# Substitutions in a minibinder against a phage protein

The target, a phage protein from bacteria: MSILSGVLVTRVTHGYGVSRKSGSPVPYDFAQVEYLAPANNVNKPECNITSWGYEVRQLALRNDAATIKELSDCPKLVAVDLVLEADPSNPTRNVVVAFQATKKPL

The starting design, a 68-residue minibinder: SNLSAEEQAAILERLLEEQIGRFFPGGKITQSTFQDLRERIEELASKKGISASLVTDAMIEFLAEDDQ

Backbone model:
Amino acid sequence: MSILSGVLVTRVTHGYGVSRKSGSPVPYDFAQVEYLAPANNVNKPECNITSWGYEVRQLALRNDAATIKELSDCPKLVAVDLVLEADPSNPTRNVVVAFQATKKPL
Amino acid sequence: SNLSAEEQAAILERLLEEQIGRFFPGGKITQSTFQDLRERIEELASKKGISASLVTDAMIEFLAEDDQ
């Protein structure tokens, strides 16, 4: 479990249904959180890029009804902390399981 | 890159059509395969100078489109 601090959630999505755009029916069922995070700087030999502001990021949202309901109610464009867990099916990925009020306002 | 937003969206749509076929001889987009697809499209888009920030919108538009 880890905390992603001080991000601005822009959109929480749960999509399910059948897509026919490809000419064949493609069922889908996914959930995702989009957010703005403080921009990163790059400081390497011969590369120094400073950025001020935010970068767009995405994380999977744990796809169960309770988690989706909680995150759907998350304040948008207000700094929050996202509670993350490792994805059991791919431990190199995190999934959002909750949010909480940020400990330090931006 | 001199690509307009409309050109970038068209490229992303073609990439999605191509990559969904790879994931989908008879399958479905689950939570895990959605994330695999997004990351793959981001990788391919990066090679064409298209921002990763556009990929989720392109995926949602692709899934929402009705006609084949």
């Amino acid at each position: 479990m880890s905390i992603l601090s001080g991000v601005l959630v822009t959109r929480v999505t749960h999509g399910y249904g059948v897509s026919r755009k490809s000419g064949s029916p493609v069922p889908y069922d996914f959930a995702q959180v989009e957010y703005l995070a403080p921009a990163n700087n790059v400081n390497k030999p011969e590369c120094n890029i400073t950025s001020w502001g935010y970068e767009v990021r995405q994380l999977a949202l744990r796809n169960d009804a309770a988690t989706i309901k909680e995150l759907s109610d998350c304040p948008k464009l207000v700094a929050v902390d996202l509670v993350l867990e490792a994805d059991p099916s791919n431990p190199t990925r995190n999934v959002v399981v909750a949010f909480q009020a940020t400990k330090k306002p931006l | 890159s001199n690509l307009s937003a409309e050109e970038q969206a068209a490229i992303l749509e073609r990439l999605l059509e191509e990559q969904i076929g790879r994931f989908f001889p008879g399958g479905k987009i689950t939570q895990s395969t959605f994330q695999d697809l997004r990351e793959r499209i981001e990788e391919l888009a990066s090679k064409k100078g298209i921002s990763a920030s556009l990929v989720t919108d392109a995926m949602i538009e692709f899934l929402a489109e009705d006609d084949q």

The site lay across the target's β-strands and neighboring loops. It offered an exposed strand backbone, nonpolar side chains (Val26, Tyr28, Phe30), a polar patch (Gln32, Glu34, Gln58) and positive charges (Arg11, Lys21, Arg93). The binder met it with three helices and the loop following helix 1.

All structures and effects on binding described here were computed, not measured. Each step was compared with the working design, meaning the best one up to that point. Below, residues belong to the binder unless assigned to the target.

## 1. R38D, S53Y and I60T

Arg38 in helix 2 hydrogen-bonded to target Gln32 and lay against target Gln58. In helix 3, Ser53 touched target Val56, and Ile60 grazed target Arg11 and Thr13.

Predicted affinity fell sharply, and the variant could not be placed reliably. A short aspartate probably could not reach arginine's partners, although any of the substitutions might have been responsible.

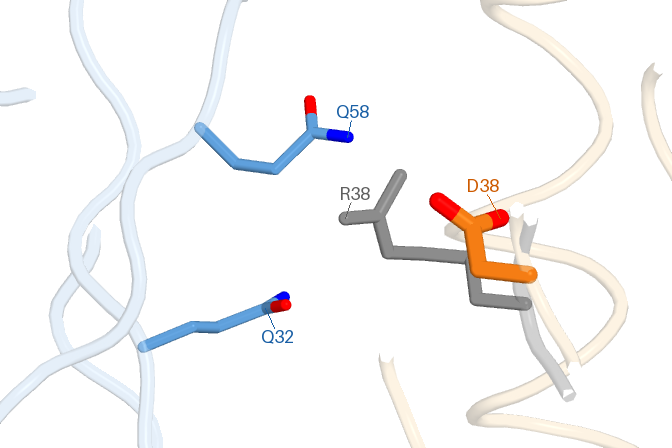
R38D is shown beside target Gln32 and Gln58, with the old side chain gray, the new one orange and target residues blue. Only one of the repeated predictions is pictured each time, with dashes for its possible hydrogen bonds; the text goes by what most predictions agree on, which may be fewer bonds.

## 2. I29L, E42K and S53R

Ile29, in the loop, rested against target Val26 and Tyr28 while forming backbone hydrogen bonds with target Pro27 and Asp29. Glu42 in helix 2 brushed target Gln58, and Ser53 met target Val56.

The combination was computed to be strongly unfavorable, with no dependable binding geometry. Added positive charge may have suited this already basic site poorly.

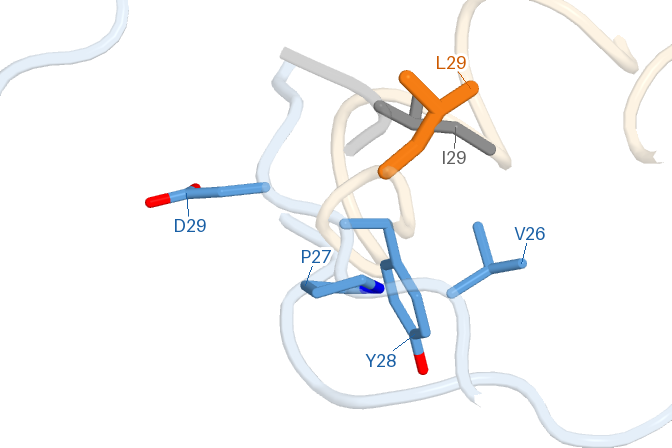
I29L is shown near target Val26 through Asp29, with the variant laid onto the earlier design's pose.

## 3. K28L, Q35E and D57W

Loop residue Lys28 contacted target Pro27, and Gln35 in helix 2 contacted target Ala60. Asp57 in helix 3 formed a salt bridge with target Arg11, close to the like charge of target Glu34.

A large fall in predicted affinity followed, and the binder's position became uncertain. Tryptophan could not supply the salt bridge, one plausible cause among several.

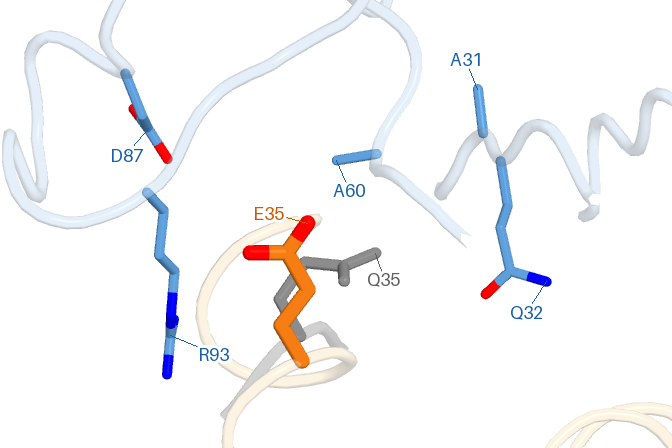
Q35E is shown with target residues including Gln32, Ala60 and Arg93.

## 4. I29L, Q35E and D66P

Ile29 lay over target Val26 and Tyr28, Gln35 touched target Ala60, and Asp66, at the end of helix 3, skimmed target Arg20.

Predicted affinity fell. Leu29 kept the backbone bonds but lost target Val26, Glu35 gained a salt bridge with target Arg93, and Pro66 grazed target Lys21. Hydrogen bonds from Gln31 to target Leu61 and from Thr56 to target Gln32 disappeared. The losses apparently outweighed the new charge pair.

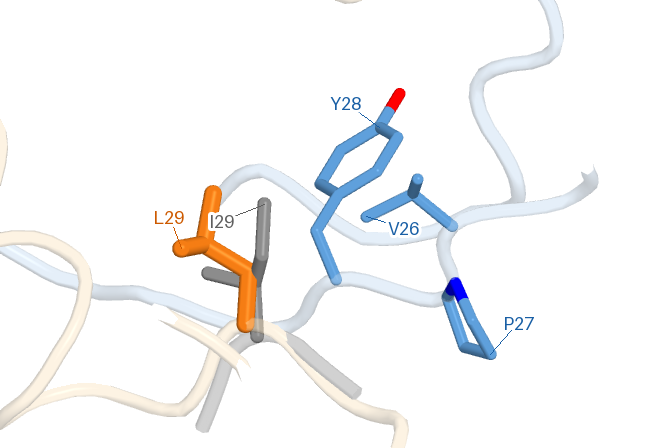
I29L is shown beside target Val26, Pro27 and Tyr28.

## 5. I20E

Ile20 in helix 1 made only glancing contact with target Val26.

The substitution was computed to be unfavorable, and no reliable complex emerged. So faint a contact hardly explained this. Glutamate may have put a charge in nonpolar surroundings or disturbed the binder's own packing.

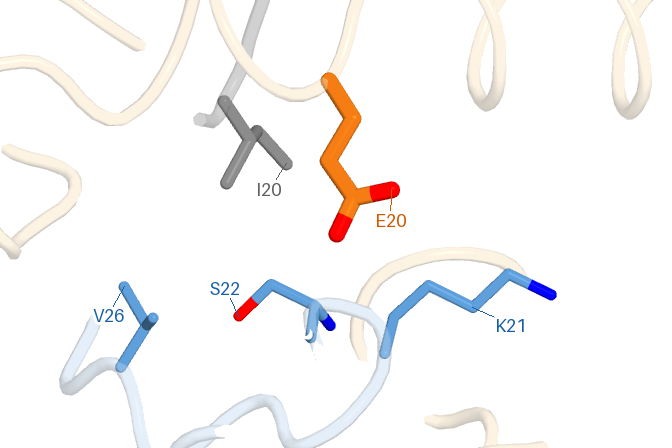
I20E is shown near target Lys21, Ser22 and Val26.

## 6. I29Y

Ile29 combined nonpolar contact with target Val26 and Tyr28 with backbone pairing along the same strand.

Predicted affinity fell steeply, leaving the new contacts unresolved. The larger tyrosine probably did not fit while the two backbones stayed within hydrogen-bonding distance.

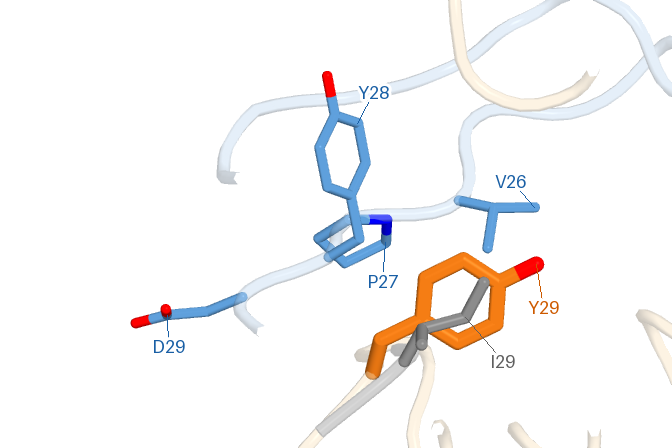
I29Y is shown alongside target Val26 through Asp29.

## 7. E42I, L63I and D67I

Leu63 in helix 3 sat against target Tyr28 and Phe30. Glu42 only brushed target Gln58, as did Asp67, in the tail, with target Arg20 and Lys21.

This set was computed to be highly unfavorable, and its docking was uncertain. Isoleucine branches nearer the backbone than leucine and may have fitted the aromatic rings poorly, but two negative charges were also removed.

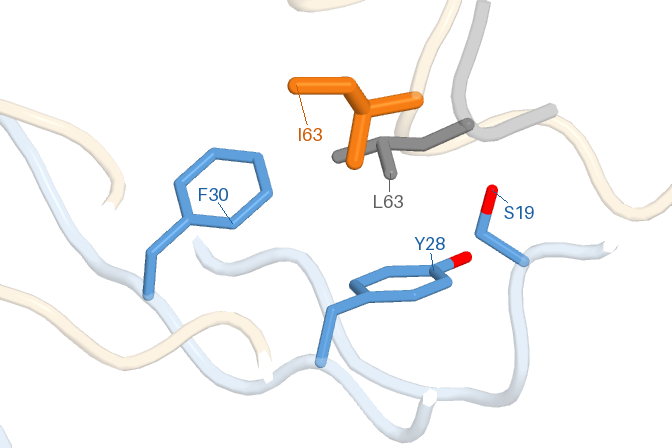
L63I is shown with target Ser19, Tyr28 and Phe30.

## 8. Q31F

Gln31, early in helix 2, hydrogen-bonded to the backbone of target Ala31 and Leu61. It also touched target Ala60 and made a backbone bond with target Asp29.

Predicted affinity fell a long way, with no trustworthy placement of the binder. Phenylalanine's ring cannot replace those side-chain hydrogen bonds, and it was probably too bulky as well.

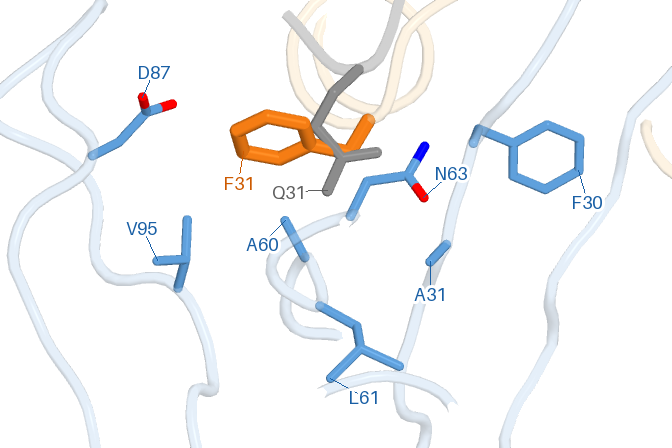
Q31F is shown among target residues including Ala31, Ala60 and Leu61.

## 9. I29H, F34L and L63F

These positions covered the nonpolar patch. Ile29 met target Val26 and Tyr28, Phe34 in helix 2 met target Phe30, and Leu63 met both of those target rings.

The change was computed to be unfavorable, and the bound arrangement was unclear. Reshaping all three side chains may have spoiled their joint fit.

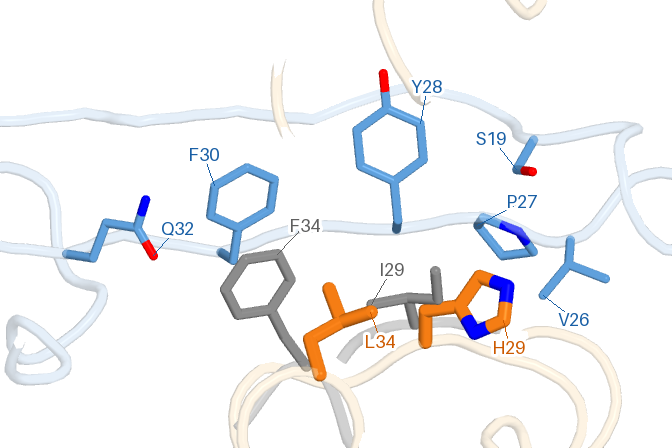
I29H and F34L are shown with target residues including Val26, Tyr28 and Phe30.

## 10. I29V, F62D and D66W

Ile29 contacted target Val26 and Tyr28, Phe62 in helix 3 leaned on target Lys21, and Asp66 lightly touched target Arg20.

Predicted affinity fell markedly, and no contacts could be assigned with confidence. Valine and aspartate offered less nonpolar surface than the residues they replaced, though the bulky Trp66 could equally have mattered.

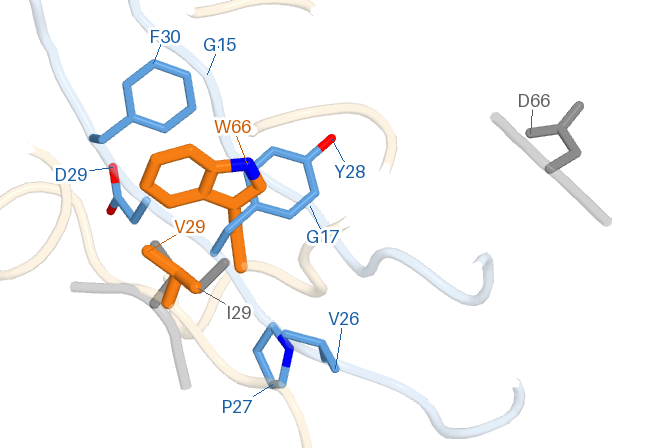
I29V and D66W are shown with target residues including Gly15, Gly17 and Tyr28, the variant being laid onto the earlier design's pose.

## 11. D57Y

Asp57 lay near both an attractive partner, target Arg11, and a repulsive one, target Glu34.

Tyrosine was computed to be unfavorable, and the binder found no well-defined position. Together with the tryptophan variant in step 3, this suggested that the salt bridge was worth more than relief from the repulsion, or that large rings fitted badly here.

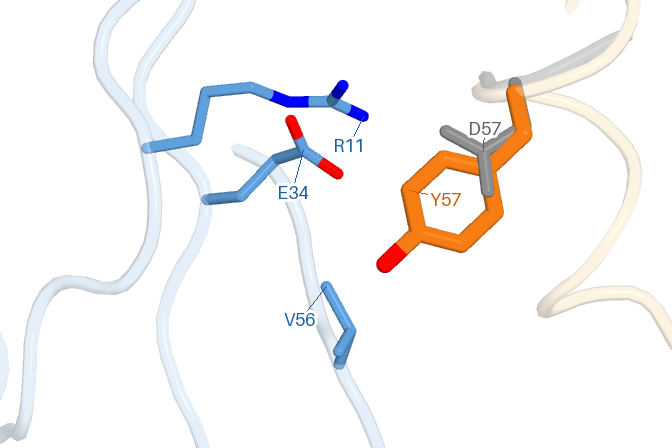
D57Y is shown beside target Arg11, Glu34 and Val56.

## 12. Q8E, E13R and I29L

In helix 1, Gln8 had no lasting target contact, whereas Glu13 formed a salt bridge with target Lys21. Ile29 covered target Val26 and Tyr28.

Predicted affinity fell, so the starting sequence remained the working design. Neither Glu8 nor Arg13 engaged the target steadily, and Leu29 again lost target Val26. The charge reversal and the reduced packing were both plausible causes.

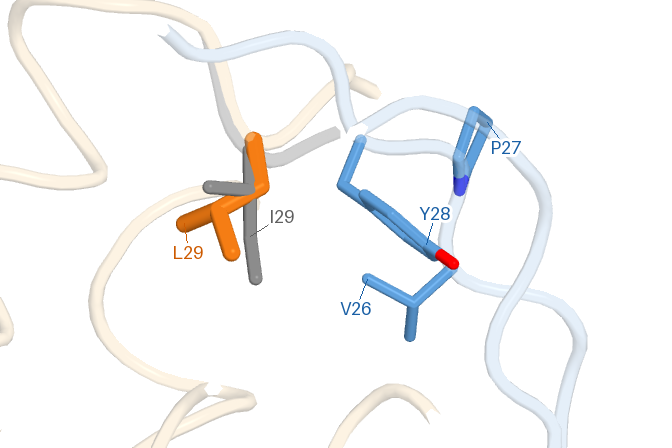
I29L is shown next to target Val26, Pro27 and Tyr28.

## 13. N2S, Q31S and T56S

Asn2, near the N-terminus, had no regular partner. Gln31 bonded to the backbone of target Asp29, Ala31 and Leu61. Thr56 in helix 3 hydrogen-bonded to target Gln32 and touched target Glu34.

Predicted affinity rose, and all three substitutions entered the working design. Ser31 kept the bonds to target Ala31 and Leu61, though not to target Asp29. Ser56 bonded to both target Gln32 and Glu34 and touched target Gln58. Ile20 settled against target Ser22 and Val26, and Lys28 against target Asp29, while some packing elsewhere lapsed. Smaller polar side chains may have let the binder seat more comfortably, but this step could not apportion the credit.

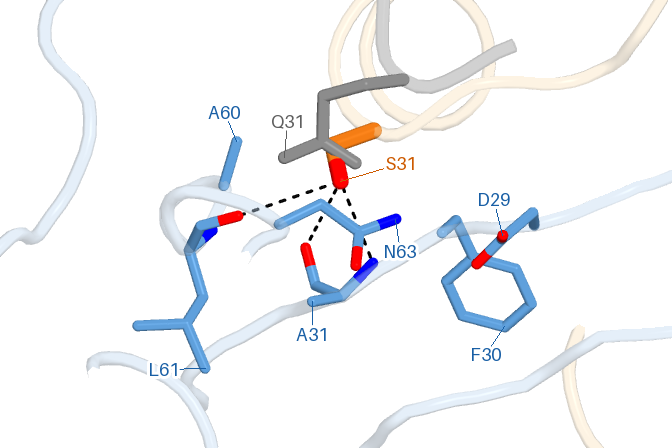
Q31S is shown among target residues including Asp29, Ala31 and Leu61.

## 14. E13R, I29L and S31T

Glu13 paired with target Lys21, Ile29 lay on target Val26 and Tyr28, and Ser31 bonded to target Ala31 and Leu61.

The trio was computed to be unfavorable and was not kept. Arg13 put a positive charge beside target Lys21, while Leu29 preserved isoleucine's contacts. Thr31 touched target Phe30 and Ala60 but lost the bond to target Leu61, and Ile20 lost its packing against the target. Charge repulsion, threonine's extra methyl group or both were likely contributors.

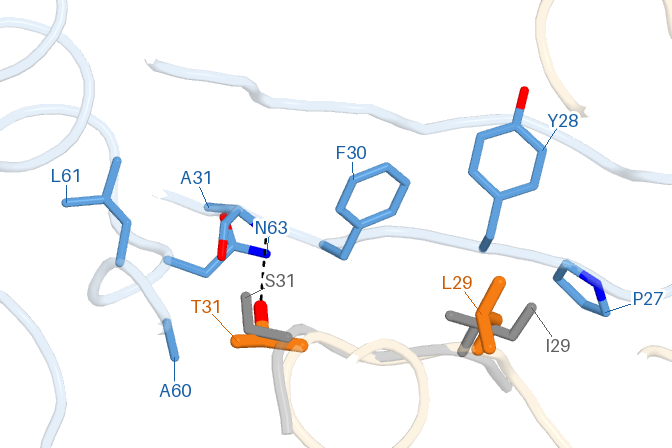
S31T and I29L are shown with target residues including Tyr28, Ala31 and Leu61.

## 15. E13W, R38N and S56H

Glu13 held its salt bridge to target Lys21, Arg38 now hydrogen-bonded to target Gln58, and Ser56 bonded to target Gln32 and Glu34.

Predicted affinity fell far below that of the working design. His56 bonded to target Arg11, Gln32 and Glu34, but Trp13 merely leaned on target Lys21, Asn38 scarcely reached target Gln58, and Ser31 lost target Leu61. The histidine's added contacts apparently could not offset these losses, and its size may have shifted the binder.

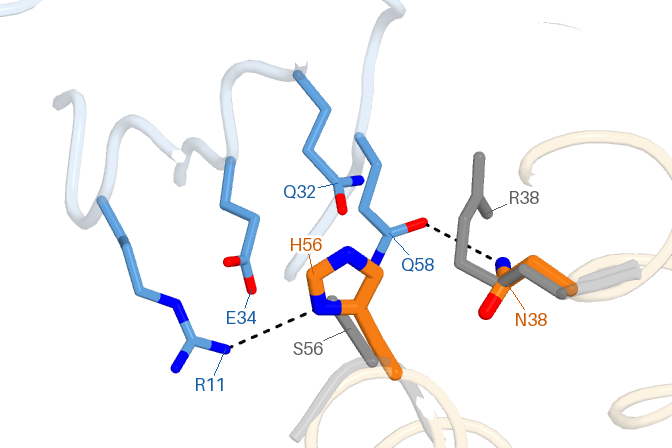
S56H and R38N are shown with target Arg11, Gln32, Glu34 and Gln58.

## 16. S31Q

Ser31 bonded to the backbone of target Ala31 and Leu61. This substitution restored the original glutamine while retaining Ser2 and Ser56.

The reversion was computed to be strongly unfavorable, so serine stayed. Gln31 made both bonds and recovered the backbone bond to target Asp29, and Glu17 regained a salt bridge with target Lys21. However, Ile20, Lys28 and Phe34 lost contact with target Ser22, Asp29 and Gln32, respectively. This comparison isolated the value of Ser31, whose compactness probably improved the fit elsewhere.

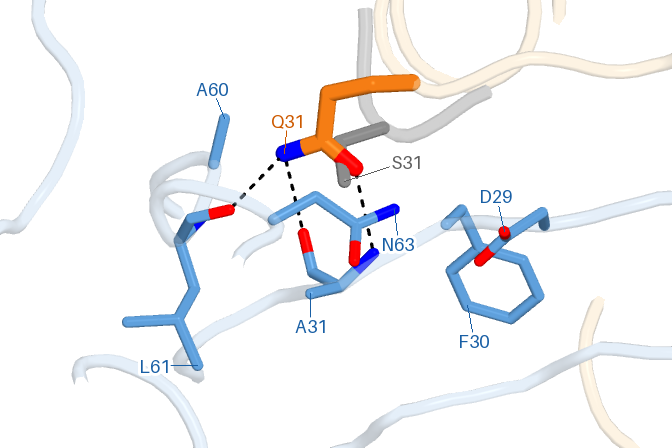
S31Q is shown near target residues including Asp29, Ala31 and Leu61.

## 17. G21P

Gly21, late in helix 1, only just reached target Ser22.

Predicted affinity rose, and proline joined the working design. Pro21 rested against target Ser22, while Gln35 exchanged contact with target Arg93 for a hydrogen bond to target Gln32 and contact with target Ala60. Proline often disrupts helices, but near this helix's end it may have stiffened a suitable backbone shape while adding contact surface.

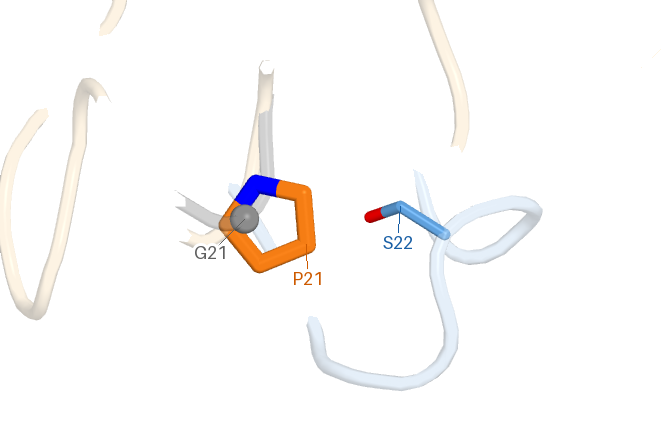
G21P is shown beside target Ser22.

## The resulting design and the target's preferences

The best design carried N2S, G21P, Q31S and T56S. Its predicted affinity was far above that of the start, and its interface was modelled with confidence.

Its sequence: SSLSAEEQAAILERLLEEQIPRFFPGGKITSSTFQDLRERIEELASKKGISASLVSDAMIEFLAEDDQ

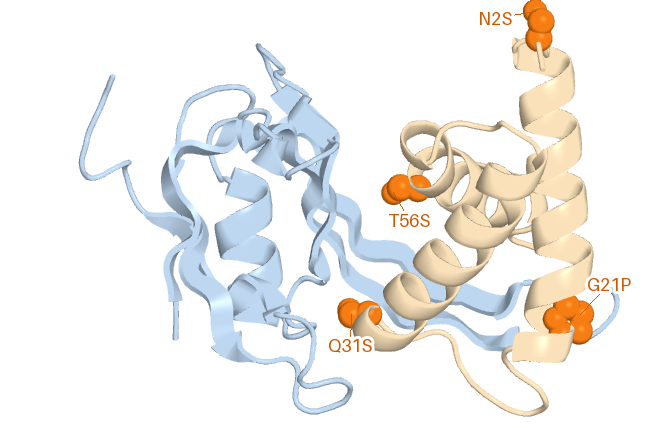
The whole final complex is shown with the target pale blue, the binder pale orange and side chains that differ from the start as orange spheres.

The predictions favored a binder that paired its backbone with target Pro27 and Asp29 and covered target Val26, Tyr28 and Phe30 with nonpolar side chains: Ile20, Phe24, Ile29, Phe34 and Leu63. They preferred a small hydrogen-bonding serine at position 31, facing the target backbone, and proline at position 21, against target Ser22. Gln35, Arg38 and Ser56 served the polar patch, although their separate contributions were not isolated. Acidic residues matched the target's positive charges: Glu13 and Glu65 with target Lys21, Asp36 and Glu39 with target Arg93, and Asp57 with target Arg11.

Single substitutions argued against glutamate at position 20, tyrosine at 29 or 57, and glutamine or phenylalanine at 31. Combined substitutions suggested, less firmly, avoiding a positive charge at 13 or a short side chain at 38. Overall, the predictions favored side chains that preserved the fit of their neighbors over those that gained local contacts at the expense of others.